# Editing a nanobody against prophage PssSM-02

A helical surface that mixes carboxylates with nonpolar patches sets a binder two chemical tasks. It must cover the nonpolar patches closely, and it must compensate any charged group that it takes out of water. The prophage PssSM-02 protein presents such a surface, and the binder here is a 123-residue nanobody. All structures and effects on binding described below come from computation rather than measurement.

Target sequence: MEDTPLLVSLLKRMNENQLALGAAIEELSNWVEQRGSTEVAQNIRGALDTLDGNEGFITLALASLAAEGRTKK

Starting nanobody: QVQLQESGGGLVQAGGSLRLSCAASERTSRPIAVGWFRQAPGREREFLAQIEWSTGDPYYAESVKDRTTISRDNAKNTVYLEMNNLNADDTGIYFCAAVYRLGRSRPGIPLYWGQGTQVTVSS

Folding the sequences together gives this model.
Amino acid sequence: MEDTPLLVSLLKRMNENQLALGAAIEELSNWVEQRGSTEVAQNIRGALDTLDGNEGFITLALASLAAEGRTKK
Amino acid sequence: QVQLQESGGGLVQAGGSLRLSCAASERTSRPIAVGWFRQAPGREREFLAQIEWSTGDPYYAESVKDRTTISRDNAKNTVYLEMNNLNADDTGIYFCAAVYRLGRSRPGIPLYWGQGTQVTVSS
Repeated sequence: MEDTPLLVSLLKRMNENQLALGAAIEELSNWVEQRGSTEVAQNIRGALDTLDGNEGFITLALASLAAEGRTKK
Repeated sequence: QVQLQESGGGLVQAGGSLRLSCAASERTSRPIAVGWFRQAPGREREFLAQIEWSTGDPYYAESVKDRTTISRDNAKNTVYLEMNNLNADDTGIYFCAAVYRLGRSRPGIPLYWGQGTQVTVSS
């Protein structure tokens, strides 16, 4: 697994992309709500809650991978 | 800002057990997930376990899963780590870490660390 540092960097970037998309969608949801589509905005936020739940695990896993070093099994 | 405080460290004999607590100063919000790490002298910080707050679902590092339990108490906003059958290699500073939702996150990890509690295992 000599590619471990590259793999960790890839996962970190993918997580950053996911965070950026979630933030963008939340901004649009807020704008939609301001224009009167409250139910649509609430449905979108419900879906974003799933992303938030997974983000905790992902963040701690990335911290673990960055900190543990890349020793053999 | 969220401040995390570990407690329960100290001197433990080999073969014994530890039970650590991690409490957050902020009571008006819940973390998304909480994890435990440790750092032996001269080594990098090592992941031990984490728990997803909403479900209570735990995840353990393979090296310690047979003797480790992570749990949480919603009412006290507190996470616990129990570890049995301790040996000298378990000596180190134990840290809790918590992930909170920061809304539209900017660059950086929304992760808060405690100051750590020393665990020393004697023969």

Residues are numbered sequentially along each chain, without an antibody numbering scheme. In the starting model, the nanobody's CDR1, CDR2, framework and CDR3 residue V99 cover a stretch of target helix from G53 to S64. Its CDR3 arginines, R101 and R104, reach the target's acidic side chains. Every edit is in the nanobody, and each mutant is built from and compared with the working design, meaning the best design up to that point.

## Q50V, E52R, R101K and R104T

The Q50V, E52R, R101K, R104T mutant is predicted to bind more weakly than the working design. Before these edits, Q50 in CDR2 lies against target F57 and L60, and E52 grazes target G53. R101 forms salt bridges with target E26 and D52, and R104 with target E26. Lysine keeps a charge but threonine does not, which may matter here. The mutant cannot be placed reliably, so no single edit can be blamed.

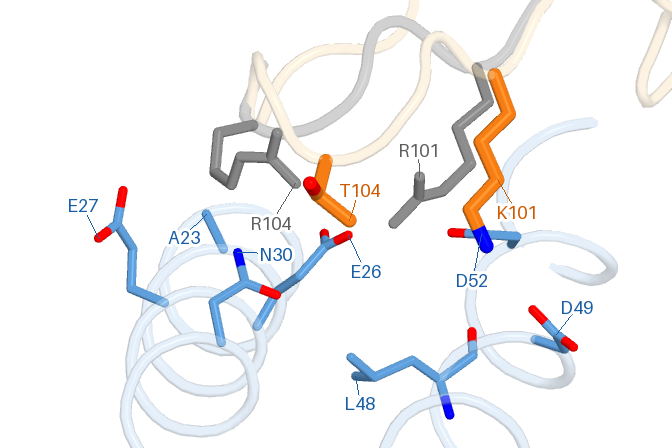
R104T and R101K near target E26, D49 and D52, with the mutant laid onto the earlier pose; old side chains are gray, new ones orange and target residues blue. In every panel, a dashed line is a polar contact in that particular model; the text follows the consensus of the predictions, so the two can differ.

## I32V, V99I, R101V and L111G

The nanobody carrying I32V, V99I, R101V and L111G is expected to fall far short of the working design in binding. Originally I32 covers target G53 and G56, V99 meets target G56, T59 and L60, and L111 rests on target T59. The edits reshape this nonpolar patch and remove the charge of R101. Either could be costly, and no dependable model of the complex emerges.

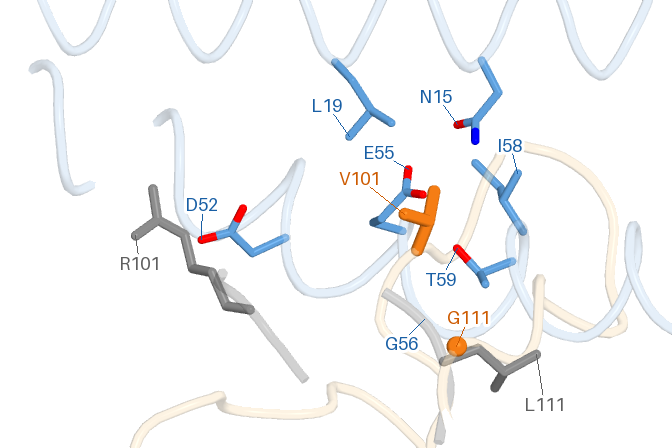
R101V and L111G near target D52, E55 and T59, with the mutant laid onto the earlier pose.

## L111Y

L111Y, compared with the working design, produces looser predicted binding. The leucine in CDR3 sits against target T59, while the tyrosine mutant has no reliable placement. As the only edit, it accounts for the loss. A rigid ring with a polar tip probably fits this spot less well than a branched aliphatic side chain.

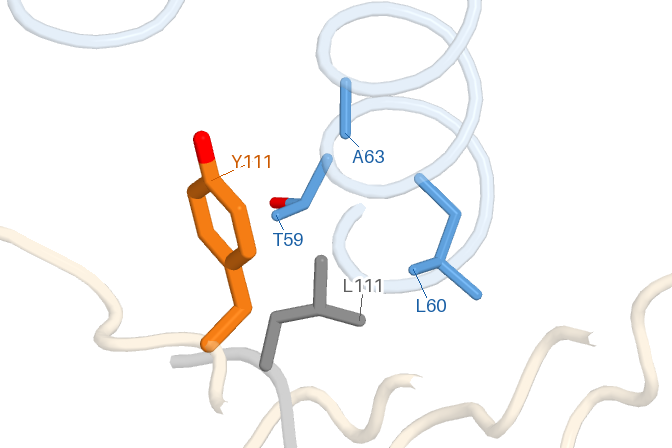
L111Y beside target T59, L60 and A63.

## I109V

The I109V substitution is roughly neutral for predicted affinity. In CDR3, isoleucine contacts target T59, whereas valine, one carbon smaller, contacts target L19 and E55. The new contacts may offset the old, and the working design keeps isoleucine.

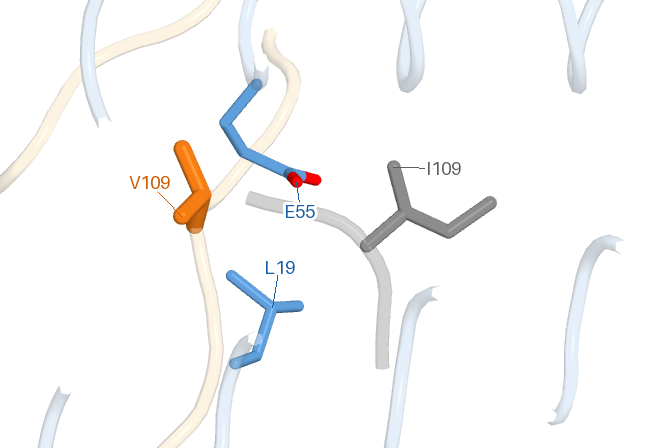
I109V near target L19 and E55, with the old nanobody laid onto the new pose.

## R106L

The R106L mutant is predicted to bind about as well as the working design. Neither side chain at this CDR3 position engages the target consistently, which may be why removing the charge matters so little. The edit is not kept.

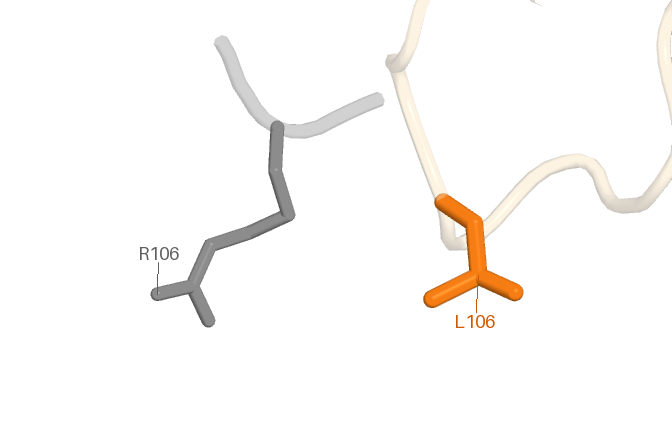
R106L, with the old nanobody laid onto the new pose and no target residue close enough to draw.

## A33Y, V34F, Q50W and R104F

With A33Y, V34F, Q50W and R104F, the nanobody greatly underperforms the working design in modelled binding. A33 lies directly against target G56, while V34 and Q50 are by target L60. Aromatic rings could crowd this close approach, and phenylalanine cannot reproduce the salt bridge from R104 to target E26. These remain inferences, since the mutant's position is uncertain.

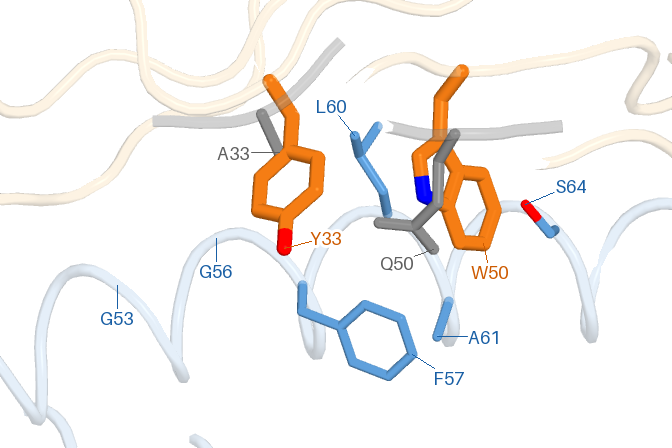
Q50W and A33Y near target G56, F57 and L60.

## R30S, I32L, G103D and I109V

Together, R30S, I32L, G103D and I109V produce tighter predicted binding, and this mutant becomes the working design. Positions 30 in CDR1 and 103 in CDR3 have no lasting target contact before or after. L32 only brushes target D52 and G56, where isoleucine sat against target G53 and G56. V109 retains target T59 and adds L19 and E55.

The nanobody's R104 gains contact with target L48, while R101 loses its salt bridge to target E26. Both arginines now pair with target D52. I109V alone was neutral, so the gain presumably involves the other edits or their combination.

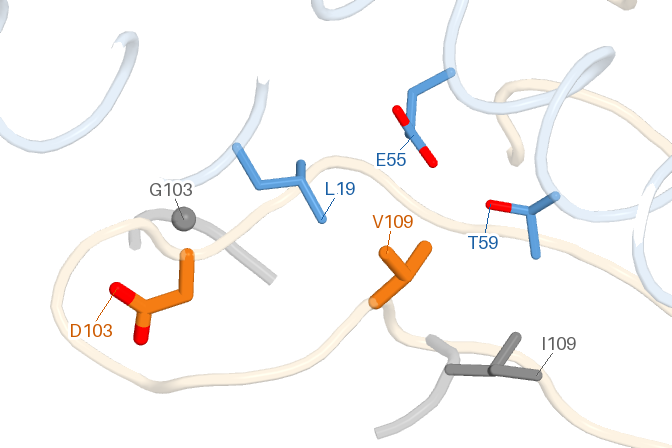
I109V and G103D with target L19, E55 and T59, the old nanobody laid onto the new pose.

## L32T and A33I

The L32T and A33I substitutions reduce predicted affinity. T32 just reaches target G56, and I33 extends alanine's contact with G56 to target F57 and L60. However, the nanobody's Y59 loses target F57, and R101 trades its salt bridge with target D52 for a hydrogen bond to the backbone of target D49. Added packing near the edit apparently fails to repay the disturbance elsewhere.

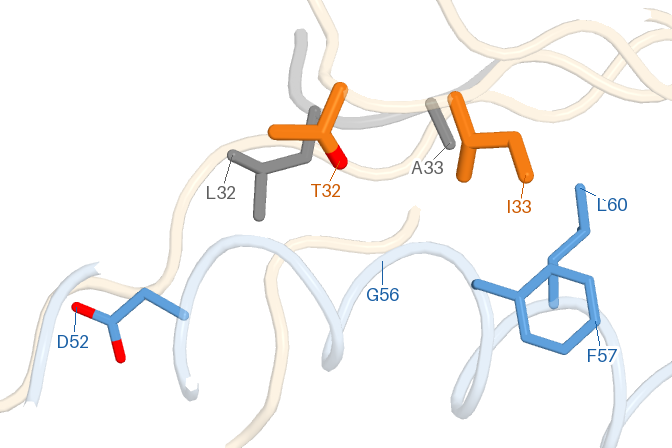
A33I and L32T near target D52, G56, F57 and L60.

## A33S and L102P

The A33S, L102P mutant is essentially no different from the working design in predicted binding. Serine stays against target G56 and adds a hydrogen bond to the backbone of target F57. Proline, unlike the leucine it replaces, lightly touches target L19 and D52. R101 gains a salt bridge to target D49, but R104 leaves target L48. These changes may cancel, and neither edit is kept.

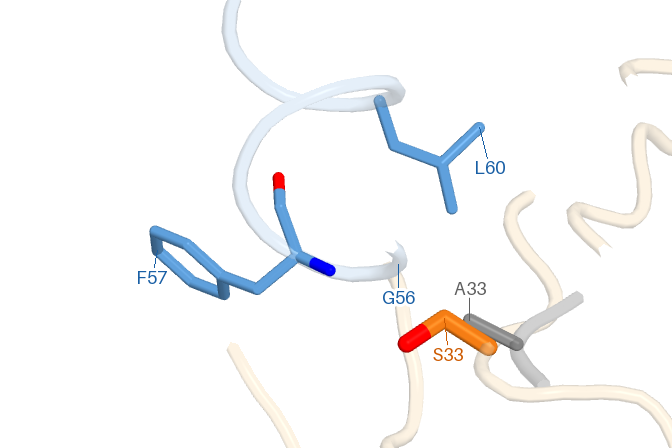
A33S beside target G56, F57 and L60.

## R101N and L111Q

The nanobody carrying R101N and L111Q underperforms the working design in computed binding. Neither amide holds on to the target, so the salt bridge to target D52 and the packing against target T59 disappear. The nanobody shifts, and R104 also loses target E26, L48 and D52. New CDR3 contacts, including P107 with target E16, do not appear to compensate.

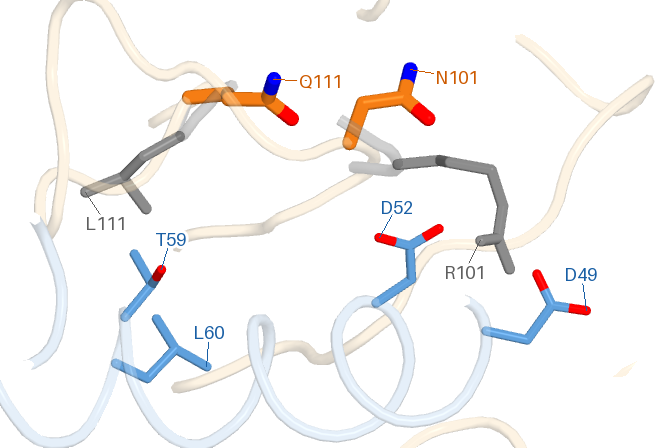
R101N and L111Q near target D49, D52, T59 and L60.

## L102V and R104T

L102V with R104T produces looser predicted binding. Position 102 stays clear of the target with either residue. R104 lies along target E26 and L48 and pairs with target D52, whereas the short, neutral threonine only skims target E27. V109 also loses target T59. The missing arginine is the likelier cause, although it is not tested alone.

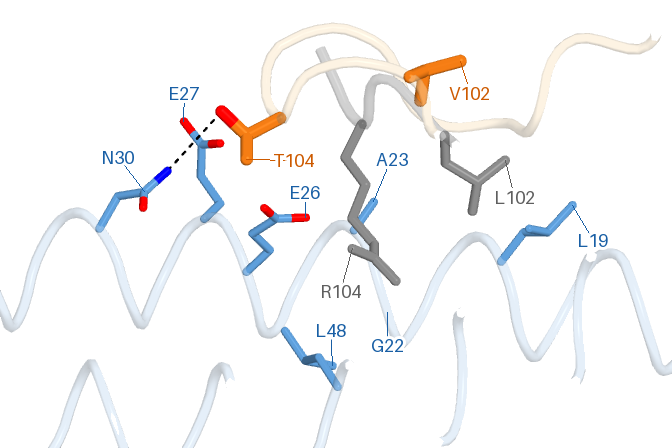
R104T and L102V near target A23, E26, E27 and L48.

## E52D

The E52D substitution in the nanobody leaves predicted affinity about unchanged. Glutamate and aspartate both make only marginal contact with target G53. Shortening this CDR2 side chain while preserving its charge seems to alter little, and glutamate stays.

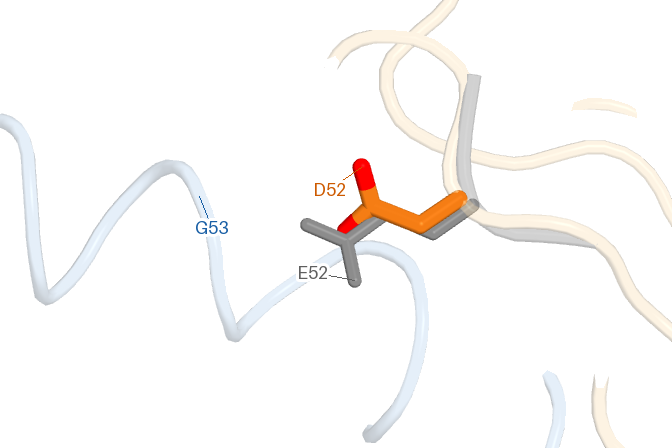
The nanobody's E52D edit beside target G53.

## G108T

The G108T mutant is predicted to be a stronger binder, and it becomes the working design. Neither residue at position 108 makes persistent contact with the target, but the surrounding loop gains interactions. R104 adds a salt bridge to target D49 and a hydrogen bond to the backbone of target R45, and S105 settles against target E27. Threonine permits fewer backbone conformations than glycine, so it may hold CDR3 in a shape that presents these neighbors well.

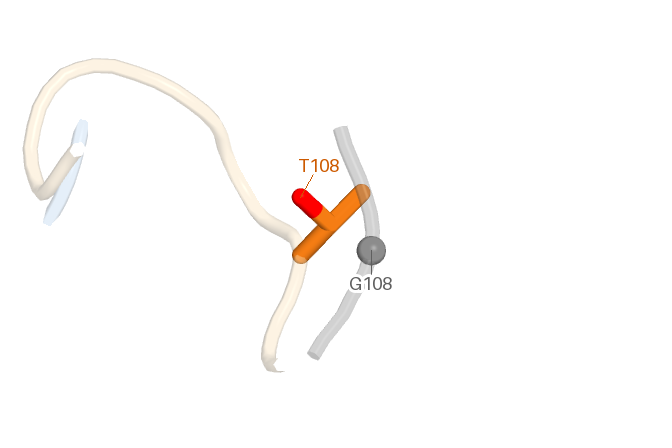
G108T, with no target residue close enough to draw.

## L32H, R104F, S105K and P107I

Carrying L32H, R104F, S105K and P107I, the nanobody is expected to bind far less well than the working design. In that design, L32 lies against target D52 and E55, S105 against target E27, and P107 against target L19, A20 and A23. Phenylalanine cannot supply the salt bridges of R104, and replacing proline may loosen the loop. No trustworthy complex is available to separate these effects.

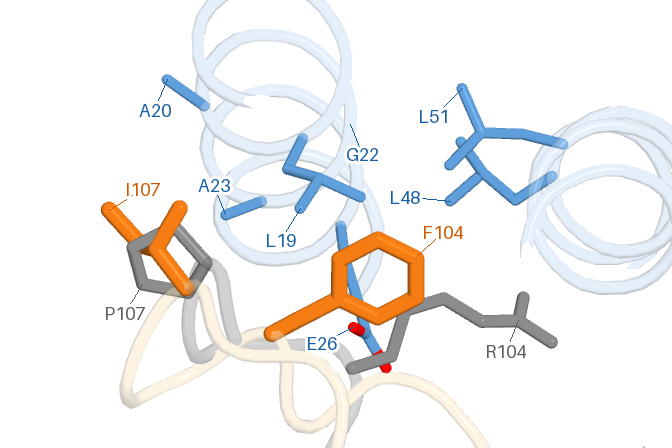
R104F and P107I near target L19, A20, A23, E26 and L48.

## L32T, Y59D, R101Y and R106T

L32T, Y59D, R101Y and R106T together produce much looser predicted binding. Y59D replaces a ring that contacts target F57 with a carboxylate, and R101Y removes a charged partner of target D52. L32T shortens another side chain touching that aspartate, while R106 only grazes target A23 beforehand. The first two edits look chemically most costly, but the mutant's binding geometry is unresolved.

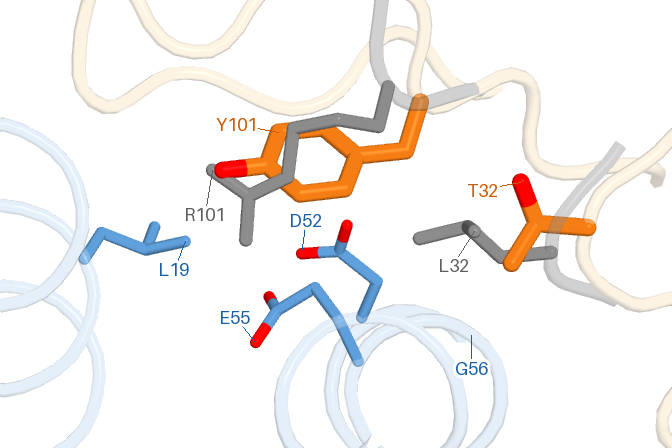
R101Y and L32T near target L19, D52, E55 and G56.

## V99L and L111F

The V99L and L111F substitutions sharply reduce predicted affinity. V99 fits against target G56, T59 and L60, with L111 also on T59. Both replacements are nonpolar but larger, and the mutant finds no convincing position. As with L111Y, the result suggests that this patch is sensitive to shape as well as hydrophobicity.

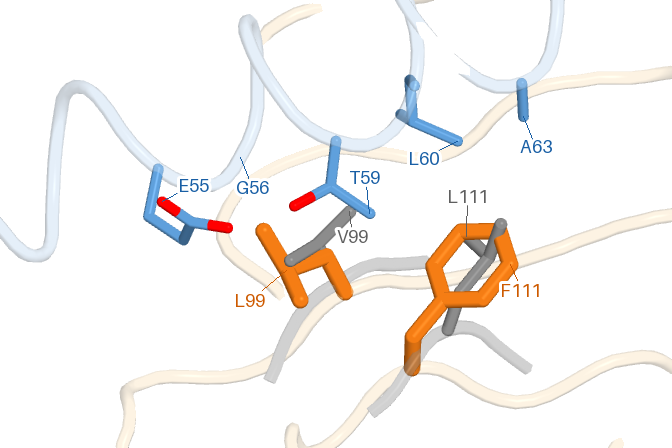
V99L and L111F near target G56, T59, L60 and A63.

## R104A and P107F

The R104A, P107F mutant is a weaker predicted binder than the working design. Alanine keeps none of the arginine's interactions with target E26, R45, L48, D49 and D52. Phenylalanine retains target A20 but loses the proline's contacts with target L19 and A23. S105 and L111 also disengage, suggesting that the damage spreads along CDR3.

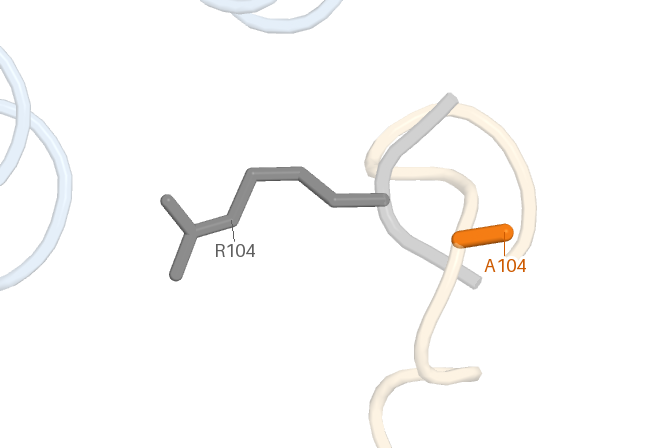
R104A, with the old nanobody laid onto the new pose and no target residue close enough to draw.

## R106L and P110N

The nanobody carrying R106L and P110N outperforms the working design in predicted binding and replaces it. Position 106 still only brushes target A23, position 110 stays off the target, and V109 loses target L19. The contacts therefore do not explain the gain. R106L was neutral in the starting nanobody, but P110N is never tested alone and the background has changed, so neither edit can take the credit.

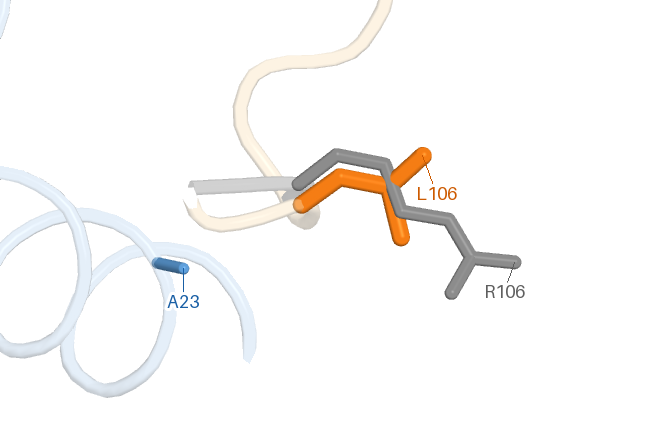
R106L beside target A23.

## G35W, Y59T, S105Y and V109P

G35W, Y59T, S105Y and V109P, taken together, produce far looser predicted binding. Tryptophan adds great bulk where G35 approaches target L60, and threonine removes the ring that meets target F57. Tyrosine enlarges the residue against target E27, while proline constrains the backbone where V109 meets target E55. Any of these could disrupt the fit, and the complex is too uncertain to say which.

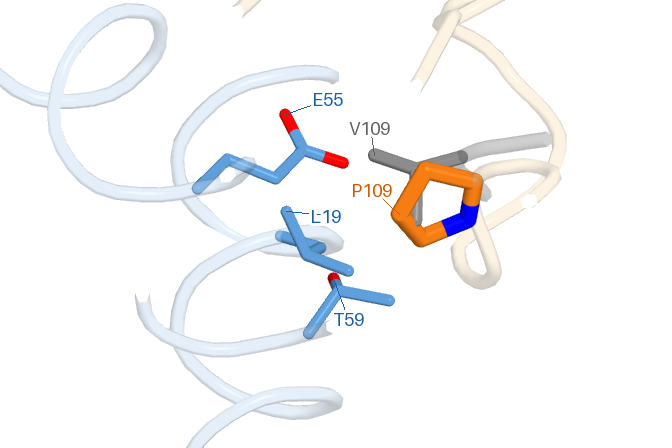
V109P near target L19, E55 and T59.

## The resulting design

The best design overall carries R30S, I32L, G103D, R106L, G108T, I109V and P110N. It is predicted to bind far better than the starting nanobody, and its interface is modelled with confidence.

Final nanobody: QVQLQESGGGLVQAGGSLRLSCAASERTSSPLAVGWFRQAPGREREFLAQIEWSTGDPYYAESVKDRTTISRDNAKNTVYLEMNNLNADDTGIYFCAAVYRLDRSLPTVNLYWGQGTQVTVSS

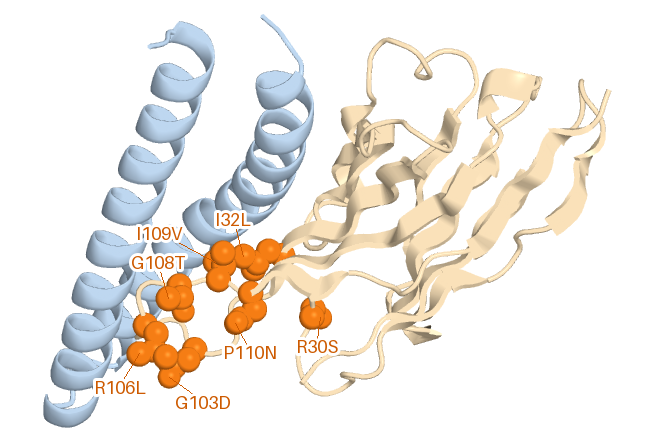
The whole final complex, with the target pale blue, the nanobody pale orange and side chains that differ from the start as orange spheres.

## What this target wants from a binder

At the acidic patch, the predictions favor arginine at nanobody positions 101 and 104. In the final model, R101 pairs with target D52 and hydrogen bonds to the backbone of target L19. R104 pairs with target D49 and D52, lies along target E26 and L48, and hydrogen bonds to the backbone of target R45. Every mutant lacking either arginine fares worse, although each also carries other edits.

Along the helix bearing target G56, T59 and L60, the predictions favor modest side chains: small at nanobody position 33, valine at 99 and leucine at 111. The nanobody's Q50 and Y59 cover target F57, and its framework F37 and F47 meet target S64. Around these, L32 and V109 lie against target E55, S105 against target E27, and P107 against target L19, A20 and A23.

The changes to avoid are those that remove the charges at 101 and 104 or add bulk to the closely fitted nonpolar patch, particularly a ring at 111. The predicted gains come with those residues intact, and most clearly from threonine at 108, which appears to help by shaping CDR3 without itself engaging the target.